Client: My target is a THIF-type NAD/FAD binding fold domain-containing protein from Frankiaceae: MAAGDQLAGGRPATAARPGRYDRQLGIPGFGPAAQERLRRATVLVAGIGGVGGAAATYLAAAGVGRLVLVHPGPLEEPDLNRQTLMRPEWIGGSRVACAEQTLRAHHPGVEIVTFDRELAKLPELGQLVGEADVVVDARHNFPDRYRLNDLCVASRTPAVIAAMNATEGNVLVVEPGTPCLRCVFTEGDPSWEPLGFTVLGAVSGLAGCLAATEAIKIIARFGEPASGRLLQYDLWDMDFQSLRVRRDPACPTCAELTGAGAEEPT

My starting nanobody is: QVQLQESGGGLVQAGGSLRLSCTTSGFILSDWWLSWFRQAPGEEREFVGRIKPDDDEIRYADSVKGRFTISRDNAKNTFYLQMNSLKTEDTAVYYCAALDRKTSKRYWGQGTQVTVSS

Folding the sequences together gives this model.
């Protein structure tokens, strides 16, 4: 700015400095109330790999106040093609600890809690799911996904379930009353496994960004979450689909656990 | 030093009501996340419900929604679980919990037994 800055002509020098979130505050339906909902929110990110790492990155960048990260084990060289929160000098260190360090370096106001633990060996998981505003399921196997799904449905905690394999990705949003994972995949689906054998990092990154966006829409209450739809893409040929899915009336999870209608005793 | 203590548990017939209290000290009740959990014998601790700071968001587990109500009285440093239309499946030890968002440390009460007889 030239000498005399904003004060020539009598205007006060009271213009607000740009805030970190200014660019998102202007989104229709967002505004300061949506930003405050993000600040007060906790998101549980189950898995901090290529999908979950991308999700955690943009959740933190959007101003989600608290992230709970669950992932077992040490960083290894093959992780680095997609785990962009990690650095090569951290090989052998805890993945969640590495992710926490990177996220705090970029976003010092975010609260981060880490669990270096397999989901199957985390007795607090039900408590974490019940307290979370949204769960991002970025796991790579159906047993973990089913356990998260069942806990989220029971706690009425929204879930965003993201999966990828090679060049394909899938996202399912589960909210109370919508089809859950078991409604869609009663016995699993081989195309969702094995994710750890072949992966292009950008494809997992897209799944993570979609998951972050869905979580933000739910928390901030803007736009329309993709509940009741299975989002599928294949970046080999740039095929994108949004498939309507329906609740299974015989679903072992959500048909039996709904409290309002099912809890009316005769 | 943070302390939580449940009271109000006991034996009640199915269809009845019970109110649990969690008396707290050592923190500002309105600043922390407050939750109720329960645990039946041989089962994992189950989420029942939670109230966020500022009372703007309460969530209940599906199994209790519409029957249980969480509230708090900041002046008495106490928060409550009102349980109506009780079922035998509600039989458990009930725990209150408080979460300090700044440190992410969670504190638990000792638990109070609720037994619902048919």
């Amino acid at each position: 700015m030239a000498a005399g800055d904003q004060l020539a002509g009598g205007r006060p020098a009271t213009a607000a400095r740009p805030g970190r979130y200014d660019r998102q505050l202007g989104i229709p339906g967002f505004g300061p109330a949506a930003q405050e909902r993000l600040r007060r929110a906790t998101v549980l990110v189950a898995g901090i790999g290529g999908v979950g790492g991308a999700a955690a990155t943009y959740l933190a960048a959007a101003g989600v106040g608290r992230l709970v990260l669950v992932h077992p084990g040490p960083l290894e060289e093959p992780d680095l093609n997609r785990q962009t929160l990690m650095r090569p000098e951290w090989i052998g260190g805890s993945r969640v600890a590495c992710a926490e360090q990177t996220l705090r370096a970029h976003h010092p106001g975010v609260e981060i809690v880490t669990f270096d633990r397999e989901l199957a060996k985390l007795p607090e998981l039900g408590q974490l799911v019940g307290e979370a505003d949204v769960v991002v399921d970025a796991r790579h196997n159906f047993p973990d996904r089913y356990r998260l799904n069942d806990l989220c449905v029971a706690s009425r905690t929204p879930a965003v379930i993201a999966a990828m394999n090679a060049t394909e990705g899938n996202v399912l949003v589960v909210e109370p009353g919508t089809p859950c994972l078991r409604c869609v995949f009663t016995e699993g689906d081989p195309s969702w496994e094995p994710l750890g054998f072949t992966v292009l990092g950008a494809v997992s990154g897209l799944a993570g960004c979609l998951a972050a966006t869905e979580a933000i829409k739910i928390i901030a209450r803007f736009g329309e979450p993709a509940s009741g739809r299975l989002l599928q893409y294949d970046l080999w040929d740039m095929d994108f689909q949004s498939l309507r899915v329906r609740r299974d009336p015989a679903c072992p999870t959500c048909a039996e656990l709904t409290g309002a209608g099912a809890e009316e005793p005769t | 030093q943070v302390q939580l203590q449940e009271s109000g548990g006991g034996l009640v017939q199915a269809g009845g009501s019970l109110r649990l209290s969690c008396t707290t000290s050592g923190f500002i009740l309105s600043d922390w996340w407050l939750s109720w959990f329960r645990q039946a014998p041989g089962e994992e601790r189950e989420f029942v419900g939670r109230i966020k700071p500022d009372d703007d968001e309460i969530r209940y587990a599906d199994s209790v929604k519409g029957r249980f109500t969480i509230s708090r009285d900041n002046a008495k440093n106490t928060f409550y679980l009102q349980m109506n239309s009780l079922k035998t499946e509600d039989t458990a030890v009930y725990y209150c919990a408080a979460l300090d968002r700044k440190t992410s440390k969670r504190y638990w009460g000792q638990g109070t037994q609720v037994t619902v007889s048919s």

How does it sit on the target?

Consultant: All structures and outcomes here are computed, not measured. Numbering is sequential along each chain and follows no antibody scheme.

CDR2 forms salt bridges with target Arg40, Asp133 and Arg221, while CDR3 reaches target Arg39, Arg66 and Glu131. CDR1 meets target Thr42 and Glu131, and the framework rests against the target helices carrying Gln127 and Ser155.

Client: What does the mutation Lys52Tyr do in CDR2?

Consultant: It scores far below the starting design. The lysine forms a salt bridge with target Asp133 and a hydrogen bond to the backbone of target Arg40. With tyrosine, the nanobody cannot be placed reliably, suggesting that the charged tip helps anchor it.

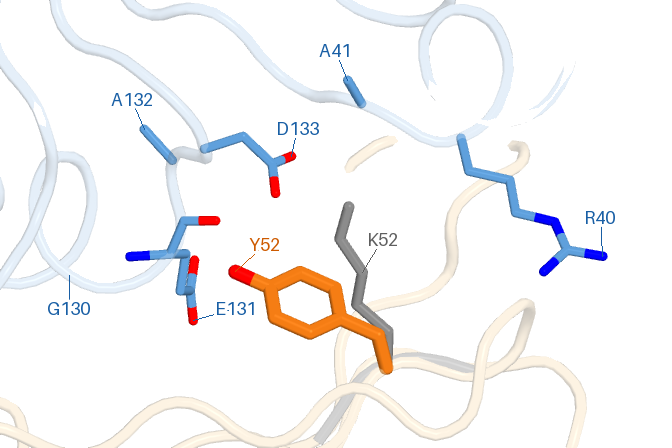
Lys52Tyr overlaid on the earlier pose, with the old side chain gray, the new one orange, and target residues including Arg40 and Asp133 blue. Dashes in these pictures mark polar contacts in a single prediction; the description keeps to bonds found in a majority of the models.

Client: What about Lys105Glu in CDR3?

Consultant: This candidate comes out ahead in the prediction and becomes the best design so far. Neither residue makes a lasting contact with the target, so contacts do not explain the gain.

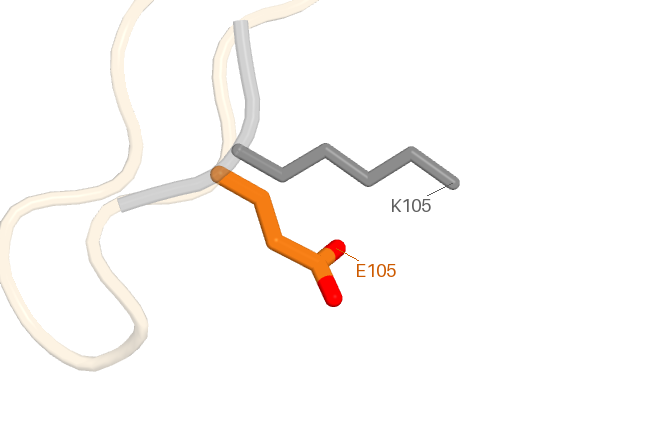
Lys105Glu, with no target residue near enough to draw.

Client: Keeping that, how does Asp54Glu fare?

Consultant: It is predicted to be neutral and is set aside. In CDR2, aspartate only grazes target Arg40. The longer glutamate forms a salt bridge with it but also approaches target Glu36, so attraction and repulsion may cancel.

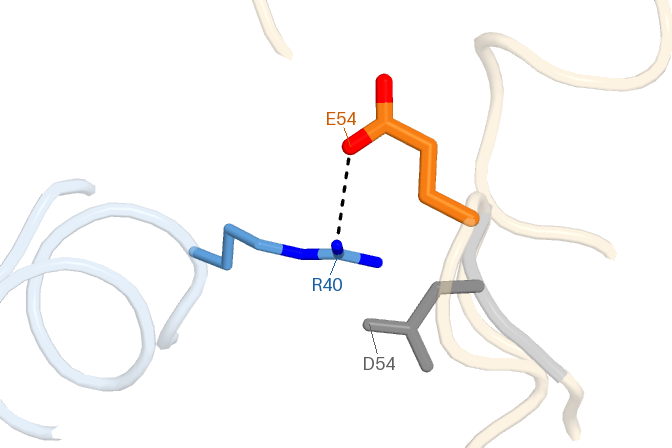
Asp54Glu beside target Arg40.

Client: And Ser104Trp in CDR3?

Consultant: That is computed to be unfavorable. Serine hydrogen-bonds to target Arg66 and Glu111, whereas tryptophan just lies against them. The extra bulk seems a poor exchange for those bonds.

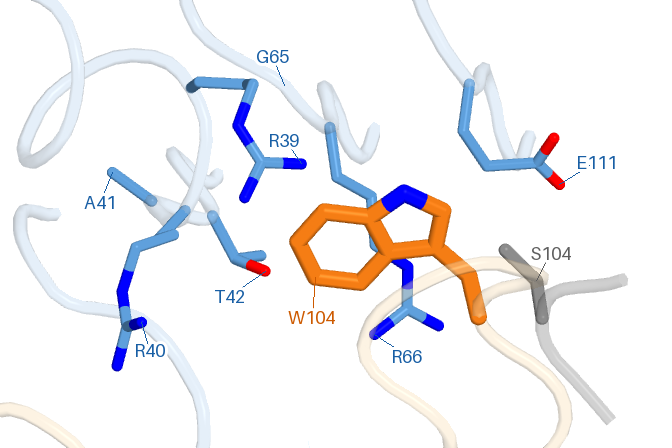
Ser104Trp with target residues including Arg66 and Glu111.

Client: What happens with Arg59Leu?

Consultant: It scores far below the best design so far. This CDR2 arginine hydrogen-bonds to target Thr157 and to the target backbone at Gly130, Ala132 and Ser155. Leucine's side chain cannot donate hydrogen bonds, and no dependable binding arrangement emerges.

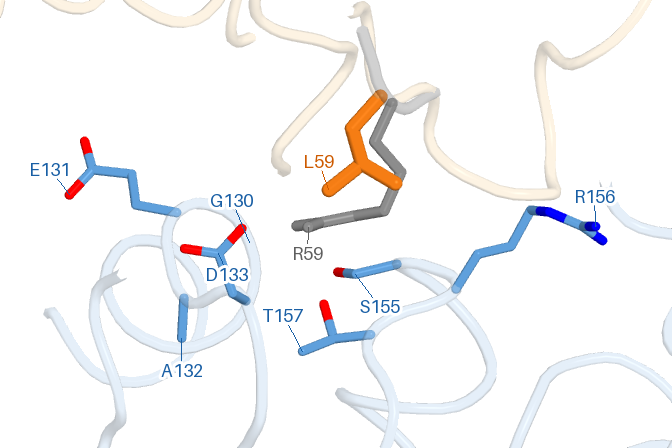
Arg59Leu overlaid on the earlier pose, near target Gly130, Ala132, Ser155 and Thr157.

Client: And Arg59Asn?

Consultant: It falls far behind in the prediction, again without a reliable placement. Asparagine can donate hydrogen bonds, so polarity alone seems insufficient. Bridging those target segments probably takes arginine's reach and broad, charged end.

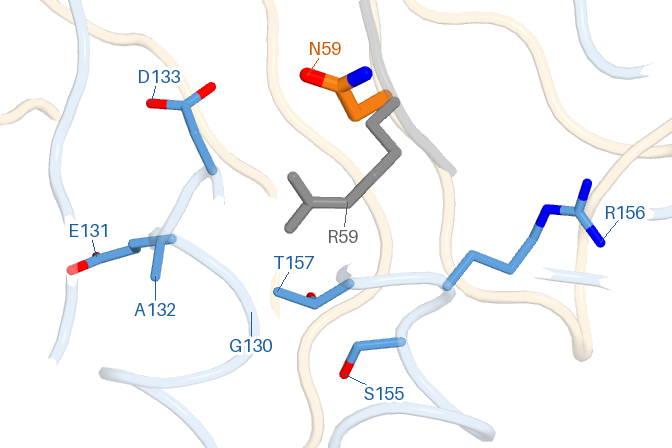
Arg59Asn overlaid on the earlier pose, near target Gly130, Ala132, Ser155 and Thr157.

Client: How does Asp54Tyr do?

Consultant: It is predicted to bind more weakly. Tyrosine rests on target Arg40, which aspartate only brushes, while binder Ser104 loses its hydrogen bond to target Glu111. That loss, or removing an acid near an arginine, may outweigh the added packing.

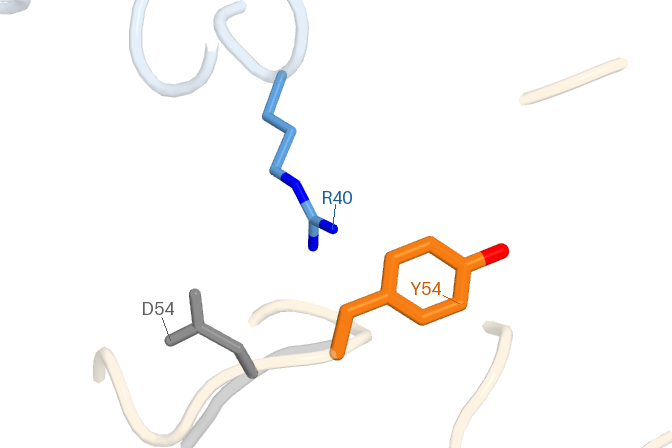
Asp54Tyr beside target Arg40.

Client: What about Leu99Tyr in CDR3?

Consultant: It is predicted to be strongly deleterious, leaving the nanobody's position uncertain. Leucine has only a glancing contact with target Arg66, too little to explain this. The larger ring might disturb the loop's shape.

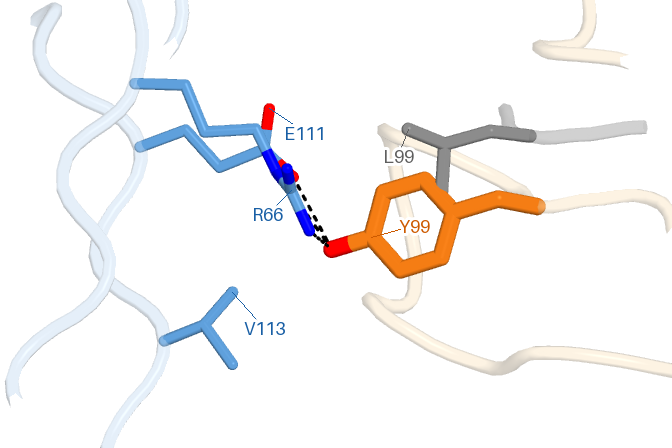
Leu99Tyr with target Arg66, Glu111 and Val113.

Client: And Thr103Arg, in the same loop?

Consultant: This scores below the best design so far. Threonine skims target Glu111, and arginine finds no stable partner despite that nearby acid. The contacts offer no clear cause for the drop.

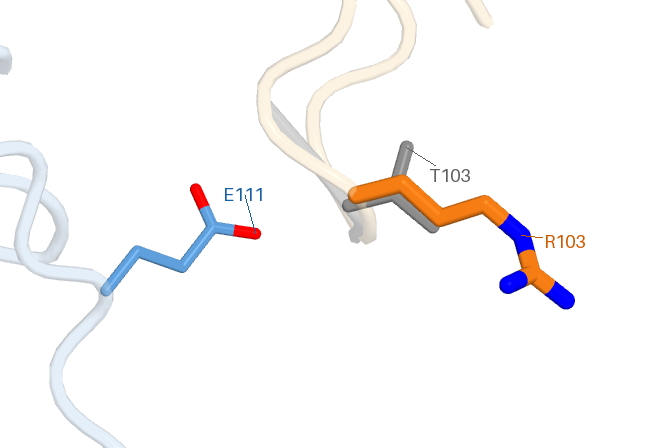
Thr103Arg near target Glu111.

Client: What does Glu57Tyr do in CDR2?

Consultant: It is computed to be highly unfavorable. Glutamate forms a salt bridge with target Arg221, and tyrosine yields no trustworthy docked structure. That pairing appears to matter more than any repulsion from nearby target Asp133.

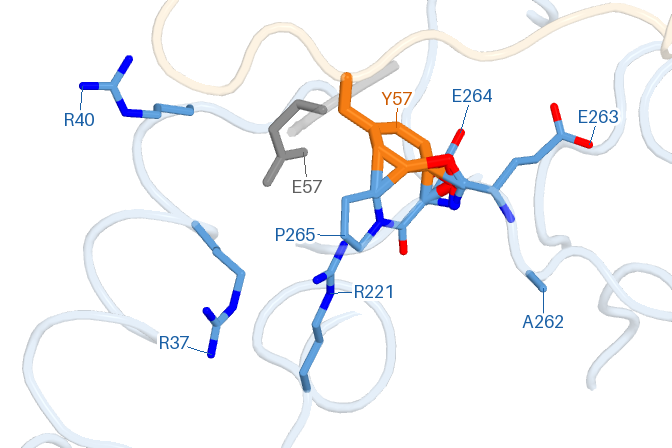
Glu57Tyr overlaid on the earlier pose, with target residues including Arg40 and Arg221.

Client: How about Ser104Thr?

Consultant: It comes out behind in the prediction. Threonine touches target Val113 but lacks serine's hydrogen bonds to target Arg66 and Glu111. Its extra methyl may turn the hydroxyl away from them.

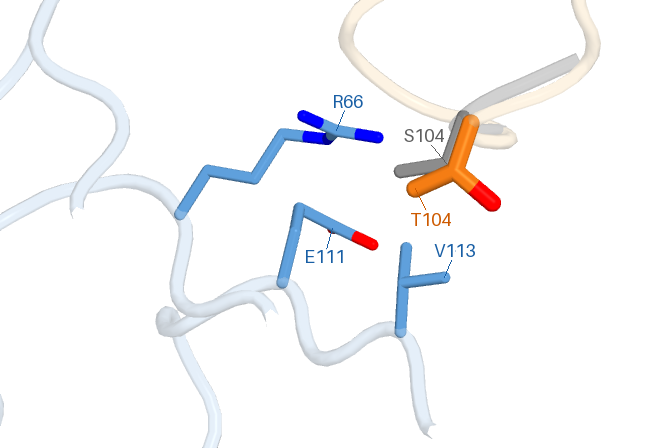
Ser104Thr with target Arg66, Glu111 and Val113.

Client: And Trp33Leu in CDR1?

Consultant: This candidate is predicted to bind much more tightly and becomes the best design so far. Both side chains lie against target Glu131, but binder Asp54 now presses against target Arg40, and binder Arg101 against target Arg66. The smaller residue may let the neighboring loops settle closer.

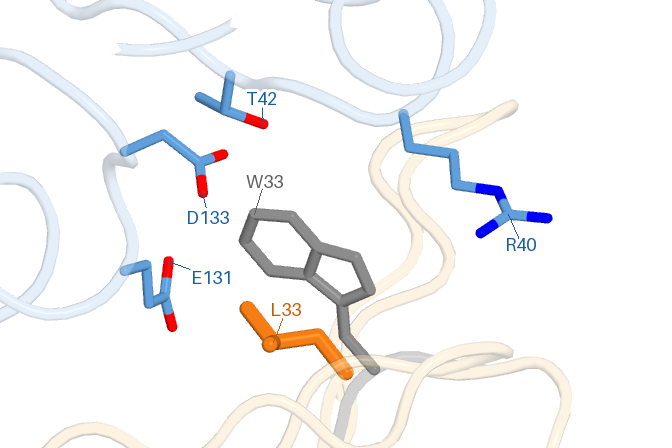
Trp33Leu with target Arg40, Thr42, Glu131 and Asp133.

Client: On top of Trp33Leu/Lys105Glu, what does Arg106Asn do?

Consultant: It is predicted to be deleterious. The CDR3 arginine forms a salt bridge with target Glu131 and leans on target Gln127, while the short, neutral asparagine hardly reaches either. Those contacts seem worth the cost of sitting near the positive target Arg66.

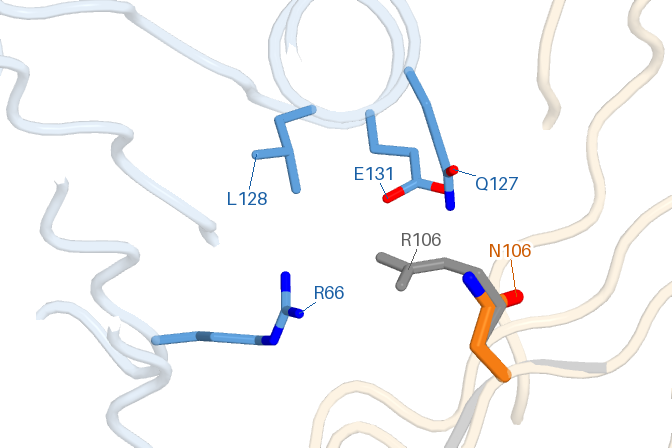
Arg106Asn with target Arg66, Gln127 and Glu131.

Client: What about Ser104Leu?

Consultant: It scores below the best design so far. Leucine contacts target Arg66 and Val113 but gives up serine's hydrogen bonds. Binder Arg101 and Arg106 also lose their packing against target Arg40 and Gln127, respectively, suggesting that the loop shifts.

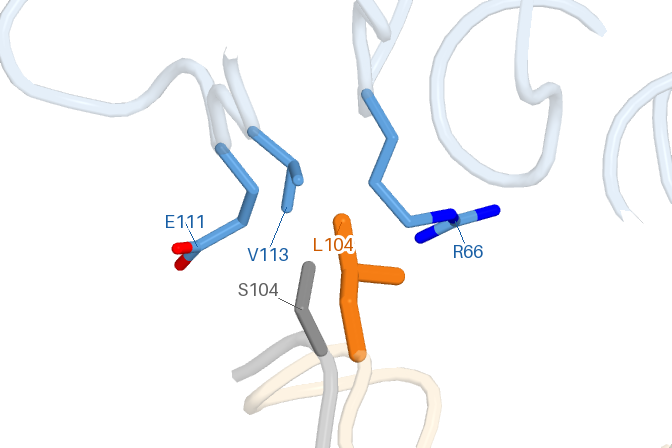
Ser104Leu with target Arg66, Glu111 and Val113.

Client: And Ser104Thr, now that the binder has Leu33?

Consultant: Weaker binding is predicted here too. Threonine again trades the hydrogen bonds for contact with target Val113. Around target Arg40, binder Lys52 gains a backbone hydrogen bond, but binder Asp54 loses its salt bridge. The preference for serine holds in both backgrounds.

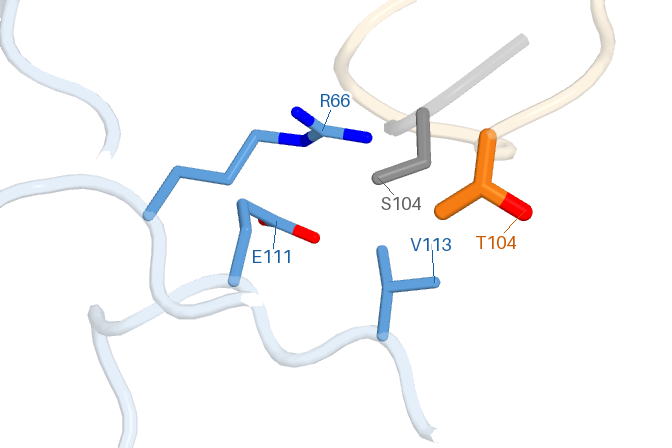
Ser104Thr beside target Arg66, Glu111 and Val113.

Client: How does Arg50Ile fare in CDR2?

Consultant: It scores about level and is not kept. A salt bridge with target Asp133 gives way to packing against target Glu131, a contact binder Leu33 then loses. That bridge seems dispensable, perhaps because binder Lys52 can pair with the same aspartate.

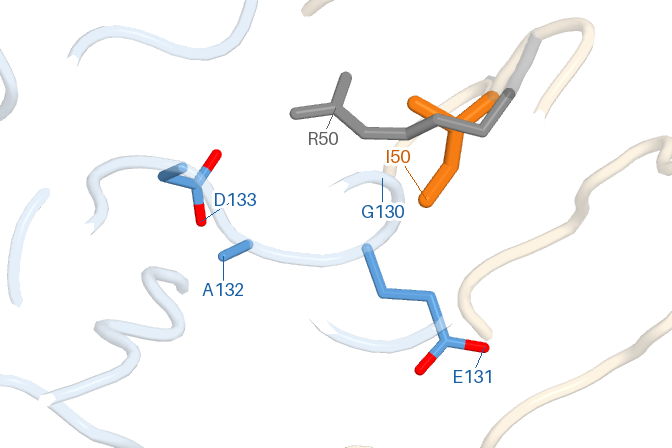
Arg50Ile with target residues including Glu131 and Asp133.

Client: What about Asp54Glu/Arg101Leu?

Consultant: The pair is computed to be favorable and is kept. Binder Glu54 forms salt bridges with target Arg39 and Arg40, where aspartate pairs only with the latter. In CDR3, Leu101 stays against target Arg66 but gives up arginine's contacts with target Arg40, whose backbone now bonds to binder Lys52.

Removing a positive charge from this arginine-rich patch may help. Still, Asp54Glu alone is neutral in an earlier background and Arg101Leu never appears alone, so neither can take the credit.

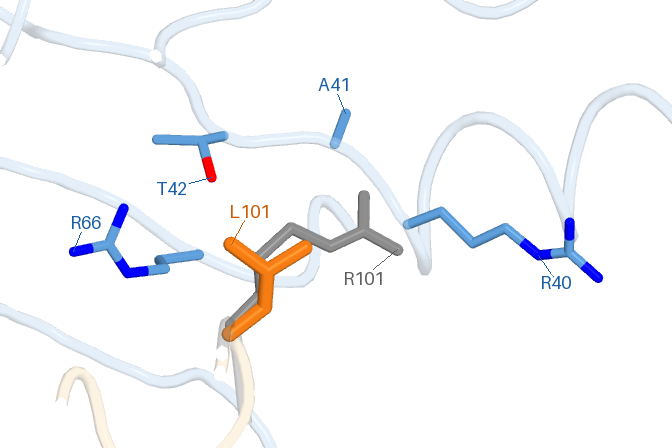
Arg101Leu with target Arg40, Ala41, Thr42 and Arg66.

Client: Which design is best overall?

Consultant: Trp33Leu/Asp54Glu/Arg101Leu/Lys105Glu scores far above the start and has a confidently predicted interface. Its sequence is: QVQLQESGGGLVQAGGSLRLSCTTSGFILSDWLLSWFRQAPGEEREFVGRIKPEDDEIRYADSVKGRFTISRDNAKNTFYLQMNSLKTEDTAVYYCAALDLKTSERYWGQGTQVTVSS

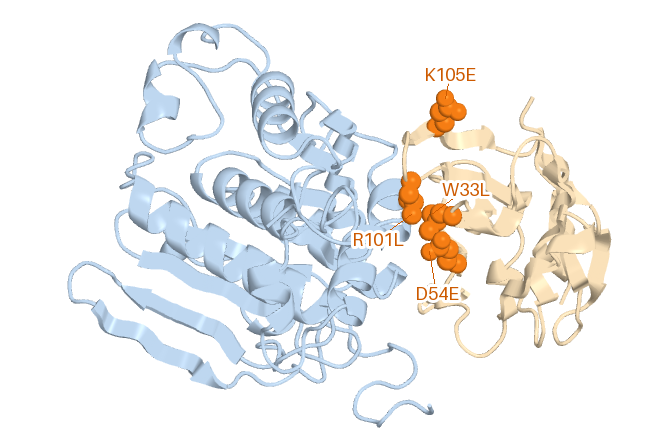
The final complex, with the target pale blue, the binder pale orange and the mutated side chains as orange spheres.

Client: So what does this target want from a binder?

Consultant: The predictions favor charged anchors in CDR2: Lys52 for target Asp133, Glu57 for target Arg221, and Arg59 for the target backbone at Gly130, Ala132 and Ser155. In CDR3, they favor the small hydroxyl side chain of Ser104 for target Arg66 and Glu111, and the long, positive Arg106 for target Glu131. Framework aromatics and binder Asp62 also line the interface, though no candidate varies them.

On the binder, the predictions also prefer leucine to tryptophan at 33, glutamate to lysine at 105, and Glu54 together with Leu101 facing the target's arginines. They argue against tyrosine at binder positions 52, 54, 57 and 99, arginine at 103, shorter neutral residues at 59 or 106, and extra bulk at 104.